Biochemist: The target is a TetR-type helix-turn-helix domain-containing protein from Tumebacillus: MLVEAKLDARIKRSRKLLRDALVSLIQEKGYDRLTVRDITERATVNRSTFYQHYRDKEDLLRQLVKEVLDELRSCFGETEPLPKDGDPAPAFVRMFEHFAQNGDFYRVMLSERGFPRFQFYLENVMRVAMQKRKDLLPPQGEWAVPFDFFLHYISSAHTGMVAWWLQGDMAYSPKYMATQLTRLIRSTAQALR

The starting design is a 63-residue minibinder: MTREERLERIKRRIREKAKKRGNISKSELEFLLIMGEIMFERYGGDDIDDDEFVESFFKEFEN

Modelled complex:
């Protein structure tokens, strides 16, 4: 039990060092030219440590992407009471905290050295999440515009705000961002009734 | 037949369609294939065929 907990902590530290090294190296020289040696030198771990965790650099990238995106989706998995007026939706707070924790990853993914179309994936994740969180949206039956139009509008704007915030060194706290976006969603939805 | 074999067929079709759509960098293709694997694990049940899956997949990266 205690030995397993200490080994788990070492595993988590080594994985974090390797993942941070991968992200920084993609930004500096692009993914195609990276070697396992580049990654292990940047992470200050030996090659045997790398191969204890990953088969190759593609495996490292795949596991990193999967874990980060699974965390993003988990931000929207809970049923929650409606927030009080002025308070942010808790899911948005968790989402902005997630983006802040993974800021370098998302900056790289959205850049030309990563995968610029990733922006559309984020828009679709947001759209599906909002559709499942009807408690954050007014009743759908009597909207002044089609509901799908609203969802596309809000999800695109939200993703643009995230990108802008990340590029601006995250000058606002995650809670502040969540508060403003919750206000914008509510005000827009109310105006469209 | 196996889920792994089906995934490799899906990845091959994603690669083919991405190349037909125009110039794509090696890194963009690798990220696209990674995203394809992630989505296949989540949504690639027996109730969707390979062509339907690949079509849906590409729609996630278009607006």
């Amino acid at each position: 039990m205690l030995v397993e907990a200490k080994l788990d902590a070492r595993i988590k530290r080594s994985r974090k060092l390797l993942r941070d090294a991968l992200v920084s190296l993609i930004q500096e020289k692009g993914y195609d030219r990276l070697t396992v040696r580049d990654i292990t030198e940047r992470a200050t771990v030996n090659r045997s440590t790398f191969y204890q965790h990953y088969r190759d650099k593609e495996d490292l990238l795949r596991q990193l992407v999967k874990e980060v995106l699974d965390e993003l989706r988990s931000c929207f998995g809970e049923t929650e009471p409606l927030p009080k007026d002025g308070d942010p939706a808790p899911a948005f707070v968790r989402m902005f905290e997630h983006f802040a924790q993974n800021g370098d990853f998302y900056r790289v993914m959205l850049s030309e050295r990563g995968f610029p179309r990733f922006q559309f994936y984020l828009e679709n994740v947001m759209r599906v999440a909002m559709q499942k969180r009807k408690d954050l949206l007014p009743p759908q039956g009597e909207w002044a515009v089609p509901f799908d139009f609203f969802l596309h509008y809000i999800s695109s704007a939200h993703t643009g705000m995230v990108a802008w915030w990340l590029q601006g060194d995250m000058a606002y706290s995650p809670k502040y961002m969540a508060t403003q976006l919750t206000r914008l969603i509510r005000s827009t939805a109310q105006a469209l009734r | 037949m196996t889920r792994e074999e089906r995934l490799e067929r899906i990845k091959r079709r994603i690669r083919e369609k991405a190349k037909k759509r125009g110039n794509i960098s090696k890194s963009e293709l690798e990220f696209l294939l990674i995203m394809g694997e992630i989505m296949f694990e989540r949504y690639g049940g027996d109730d969707i065929d390979d062509d339907e899956f690949v079509e849906s997949f590409f729609k996630e990266f278009e607006n």

Where does it sit?

Structural biologist: Nothing here is measured; structures and outcomes alike are computed predictions. The binder's second helix lays F31, I34, M35 and I38 on a hydrophobic patch that includes the target's L61, V65, L69, F115 and Y121. At the rim, binder E37, E41 and R42 form salt bridges with target R62, K66 and D70. The third helix adds E60 and F61.

Biochemist: Each round edits the best design so far, the parent sequence. Do E30D, F31Y, F61L and E62D improve or spoil binding?

Structural biologist: They are predicted to spoil it badly. The shorter D30 loses its packing and sits near the target's like-charged E58. The new tyrosine leaves target M109 and hydrogen-bonds to the R113 backbone, while the leucine gives up target F115 and Y121. Any of these could contribute.

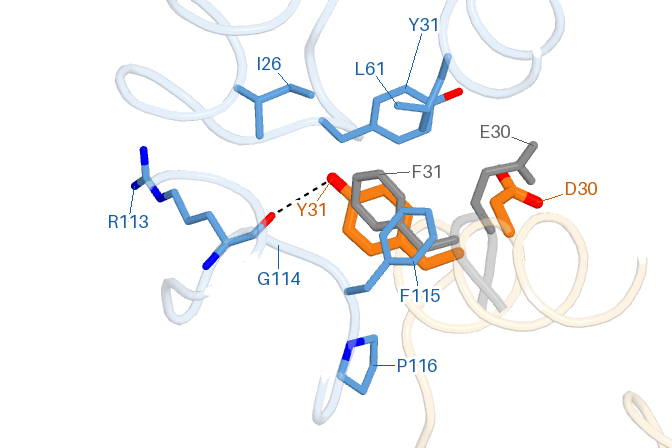
F31Y and E30D near target Y31, L61, R113 and F115, with old side chains gray, new ones orange and target residues blue. Dashes in these pictures mark polar contacts in a single prediction; the description keeps to bonds found in a majority of the models.

Biochemist: True or false: the variant with F31L, E37N, K59I and F61I binds less tightly than the parent sequence.

Structural biologist: True, far less tightly by prediction. Two interface rings and the acid paired with target R62 are removed, but the binder cannot be placed reliably, so its new contacts are unknown.

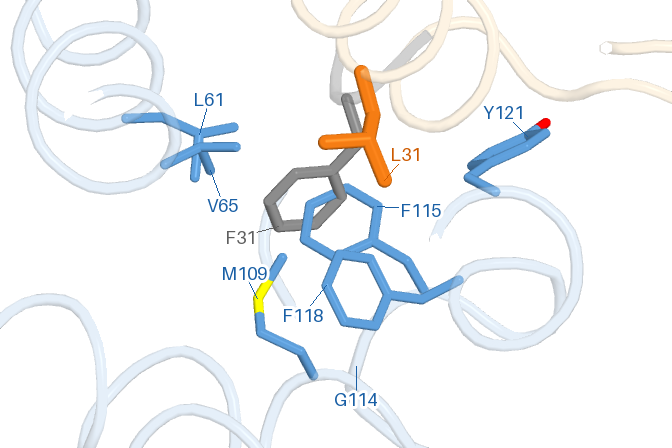
F31L with target L61, M109 and F115.

Biochemist: Gain, loss or no change from F31I alone?

Structural biologist: A predicted loss. Phenylalanine touches target L61, M109, G114 and F115. In a shifted pose, isoleucine keeps F115 but otherwise meets V65, F118 and Y121. Hydrophobicity alone seems insufficient here; the ring's shape probably matters.

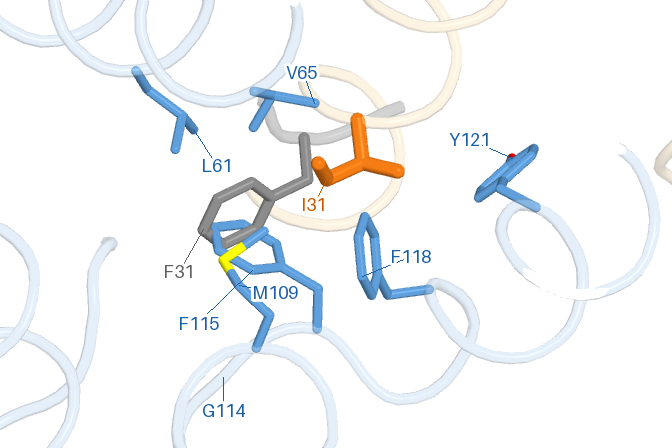
F31I among target V65, F115, F118 and Y121.

Biochemist: Do F31N, L32F, I34V and E60K hurt binding?

Structural biologist: Yes, modelled binding suffers. The binder sits differently, with N31 leaving the hydrophobic patch to hydrogen-bond with target D70 and R73. F32 has no stable partner, and K60 trades target N124 for salt bridges with D56 and E58. These polar contacts apparently cannot replace the original fit.

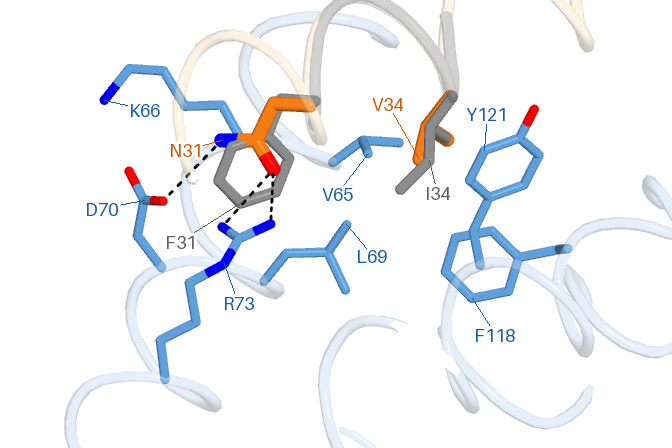
F31N and I34V near target V65, D70, R73 and Y121, with the old binder laid onto the new pose.

Biochemist: Good or bad for binding: E28Q, E37D, R42K and E60K?

Structural biologist: Very bad, in the prediction. K42 preserves the salt bridge to target D70, but the shorter D37 scarcely reaches target R62, and K60 loses the hydrogen bonds to target N124. The pose also shifts, and no single edit can be blamed.

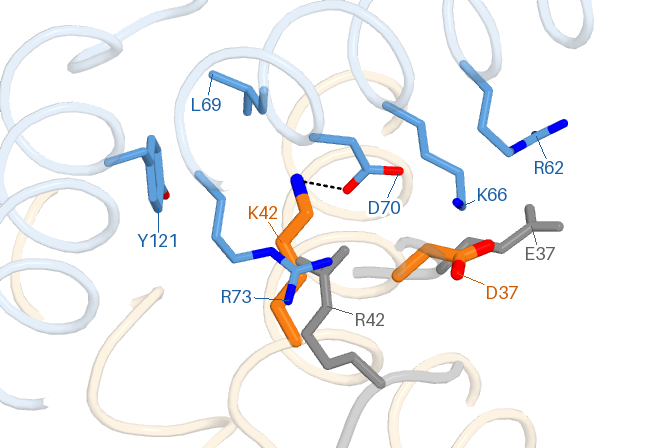
R42K and E37D near target R62, D70 and R73.

Biochemist: Does Y43W tend to improve binding or spoil it?

Structural biologist: It is expected to spoil it. The tyrosine has no consistent partner, whereas tryptophan reaches target V128. Elsewhere, some contacts form, while binder E30 and R42 stop resting against target Y31 and R73. The contacts don't clearly explain the loss.

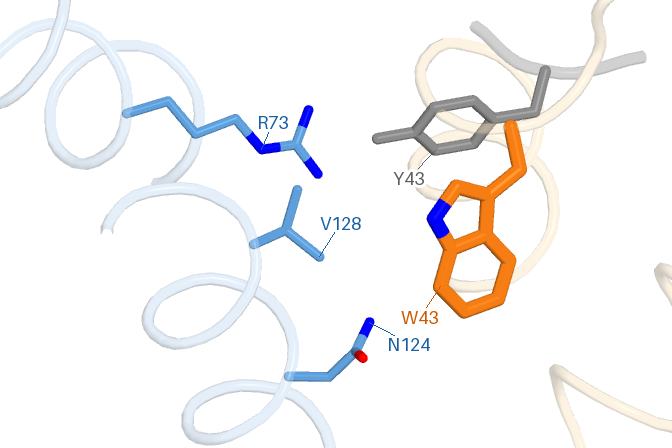
Y43W beside target R73, N124 and V128.

Biochemist: True or false: S27Y with Y43Q weakens binding.

Structural biologist: True, as modelled. Position 27 loses its backbone hydrogen bond to target D32, and its new ring lies against target L61, G114 and F115. Binder F31 uses that surface, so competition may explain the accompanying shift in pose. Position 43 still has no lasting contact.

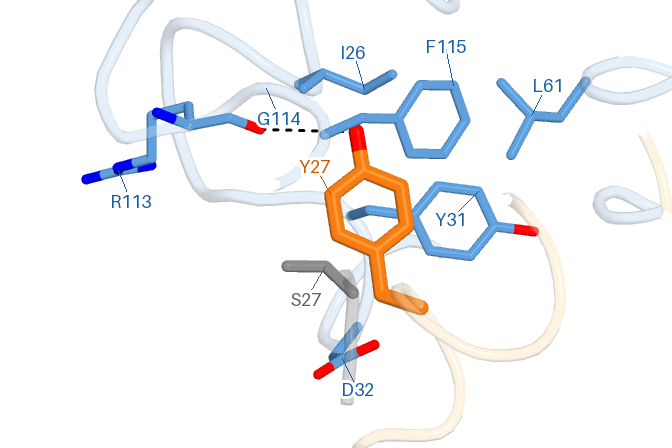
S27Y near target D32, L61, G114 and F115.

Biochemist: Gain, loss or no change from E30K with R42M?

Structural biologist: A predicted gain, so this becomes the parent sequence. K30 replaces an acid beside target E58 and forms salt bridges with both E58 and D32. M42 gives up the bridge to target D70 but lies against L69, D70, R73 and V125, without arginine's like charge beside R73. The pose shifts too. Both edits plausibly relieve repulsion, though their effects can't be separated.

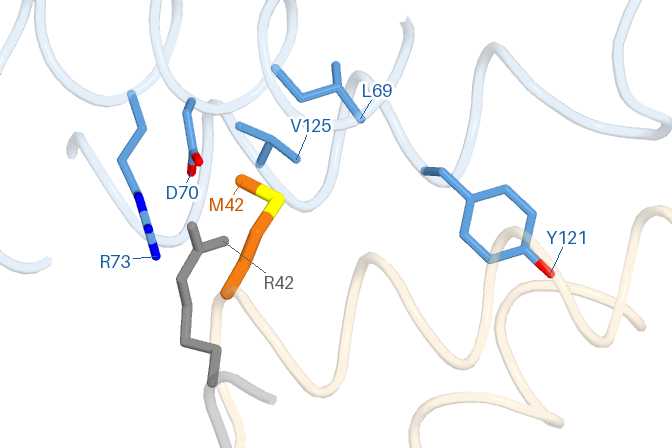
R42M among target L69, D70, R73 and V125.

Biochemist: Do E28Q, E37A, Y43F and E60D hurt binding?

Structural biologist: Yes, the computed loss is large. A37 drops the salt bridge to target R62, and D60 drops the one E60 now makes with target R127. Y43, which in this parent sequence touches target R73 and V128, exchanges R73 for V125 on becoming phenylalanine.

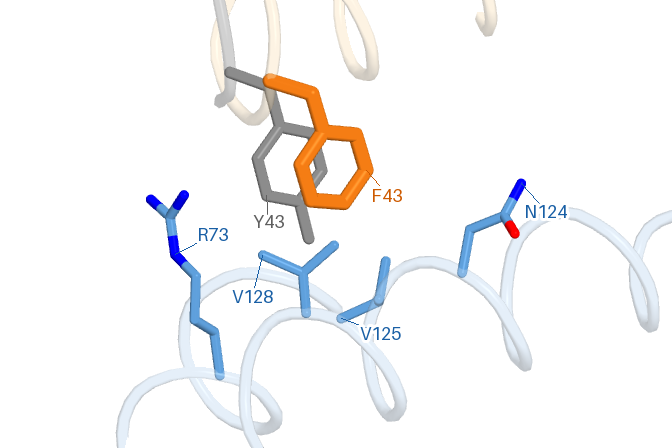
Y43F near target R73, V125 and V128.

Biochemist: Good or bad for binding: E60A?

Structural biologist: Neither, by prediction, and E60 stays. Alanine still touches target Y121 but loses the salt bridge to R127, suggesting that this bridge contributes little. Surface ion pairs often barely repay the cost of shedding water.

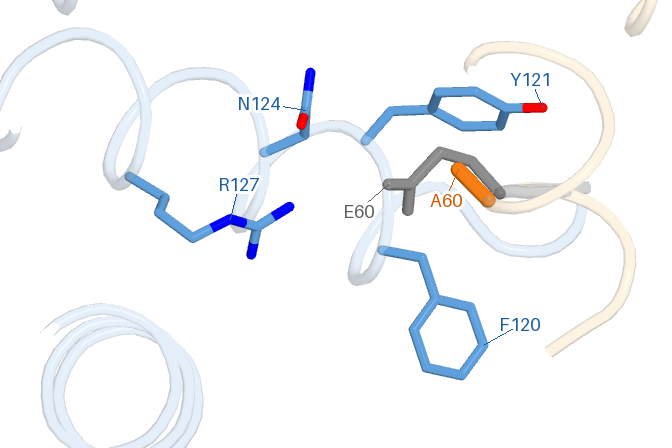
E60A beside target Y121, N124 and R127.

Biochemist: Do E41P and E60R improve binding or spoil it?

Structural biologist: They severely spoil predicted binding. P41 loses glutamate's contacts with target R62 and K66, and R60 leaves target Y121 and R127. The binder shifts, and its K30 loses its salt bridges. Proline lacks a backbone amide hydrogen, so it may also disturb the second helix.

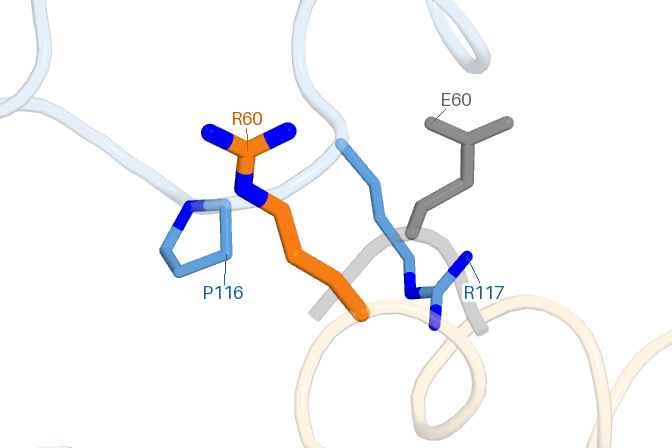
E60R near target P116 and R117, with the old binder laid onto the new pose.

Biochemist: True or false: with S27K, E37H, M39F and D50P, the binder holds less tightly.

Structural biologist: False; it is predicted to bind more tightly, and all four edits carry forward. F39 keeps methionine's contact with target Y121 and adds V125, perhaps covering that hydrophobic surface better. H37 still leans on target R62, without the salt bridge. K27 loses a hydrogen bond to target D32, and position 50 stays off the interface. No edit earns the credit alone.

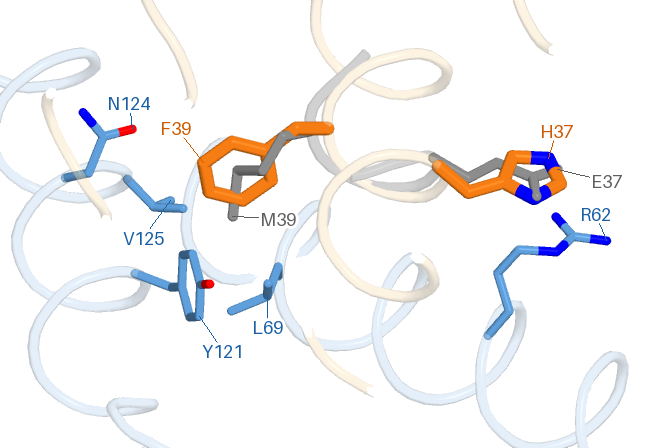
M39F and E37H near target R62, Y121 and V125.

Biochemist: Gain, loss or no change from E62M?

Structural biologist: A computed gain, and M62 joins the parent sequence. Glutamate only grazes target R117, whereas methionine settles against it, and binder E28 gains a salt bridge to that arginine. Arginine has a nonpolar stem as well as a charged tip, and this arrangement may satisfy both.

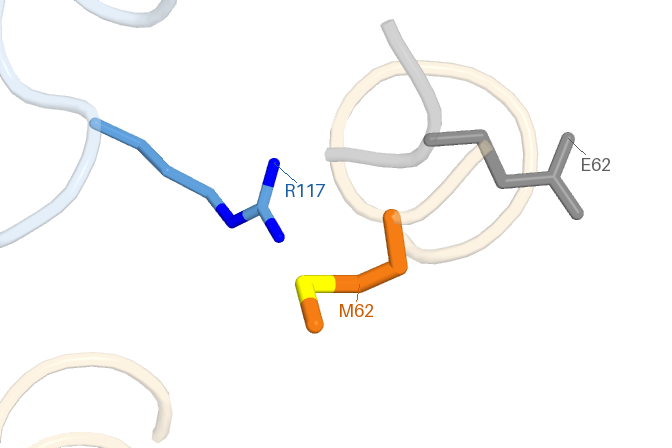
E62M beside target R117.

Biochemist: Do I14L and F40L hurt binding?

Structural biologist: No, predicted binding is essentially unchanged, and the parent sequence stays. Neither position consistently touches the target before or after, and both remain hydrophobic, which probably explains it.

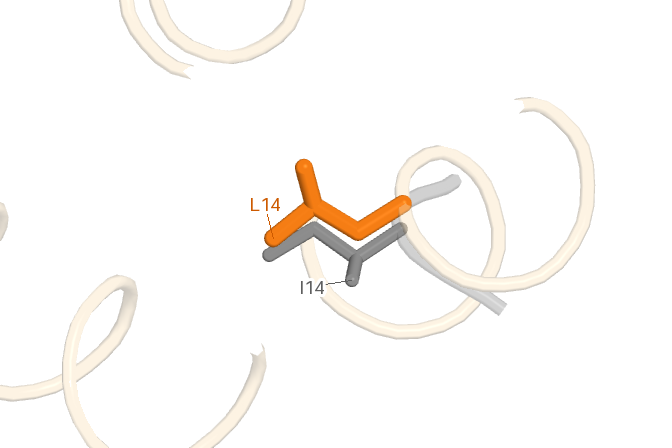
I14L, with no target residue close enough to be drawn.

Biochemist: Good or bad for binding: K30F, H37M, F39L and M42D?

Structural biologist: Very bad, as modelled. F30 gains packing but loses the salt bridge to target D32. M37 keeps contact with target R62, but L39 only brushes target Y121 and V125. D42 pairs with target R73 while sitting near D70, so repulsion may offset the attraction.

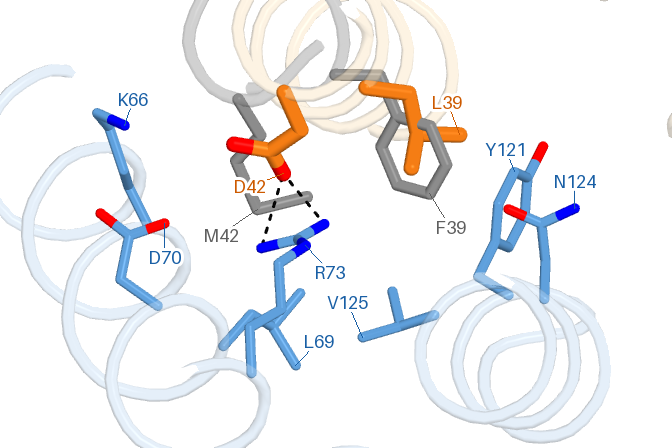
M42D and F39L near target D70, R73, Y121 and V125.

Biochemist: Do E28S, F39A, M42R and M62L tend to improve or spoil binding?

Structural biologist: They are expected to spoil it greatly. S28 loses the salt bridge to target R117, although L62 still touches that residue. A39 is too small to keep the ring's packing against target Y121 and V125. R42 regains the bridge to target D70 but brings positive charge near R73 and K132.

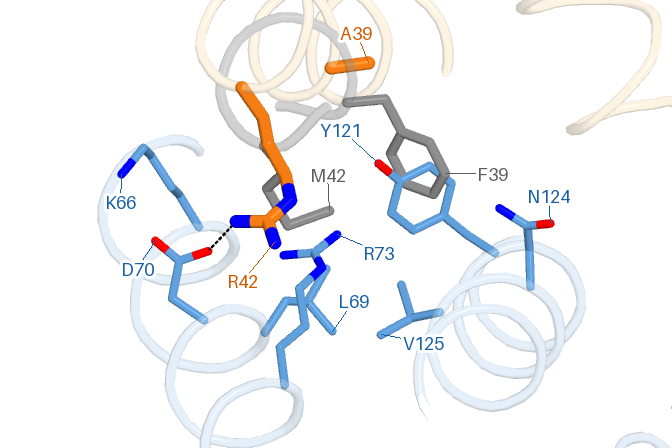
M42R and F39A near target D70, R73, Y121 and V125.

Biochemist: Which design comes out best overall?

Structural biologist: The one carrying S27K, E30K, E37H, M39F, R42M, D50P and E62M: MTREERLERIKRRIREKAKKRGNISKKELKFLLIMGHIFFEMYGGDDIDPDEFVESFFKEFMN

It is predicted to bind far better than the starting design, with a confidently modelled interface.

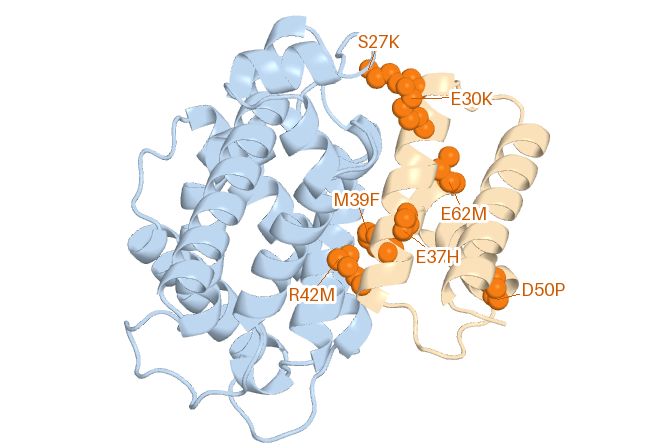
The final complex, with the target pale blue, the binder pale orange and side chains that differ from the start as orange spheres.

Biochemist: So what does this target want from a binder?

Structural biologist: The predictions favor a hydrophobic helix face, with binder F31, I34, M35, I38 and F39 covering target L61, V65, F115, Y121 and V125. Binder F57 and F61 add rings around target Y121. Keep phenylalanine at 31: every variant replacing it fares worse, though only isoleucine is tried alone.

At the rim, they favor lysine at 30 near target D32, glutamate at 41 for target R62, and methionine at 62 with glutamate at 28 around target R117. Neutral methionine seems to suit 42, where either charge meets a like charge in target D70 or R73. Of these preferences, only methionine at 62 rests on an isolated edit. Position 60 tolerates alanine.

They discourage tryptophan at 43 and, judging from combined edits, small side chains at 39, aliphatic replacements at 61, tyrosine at 27 and proline at 41 in the main binding helix.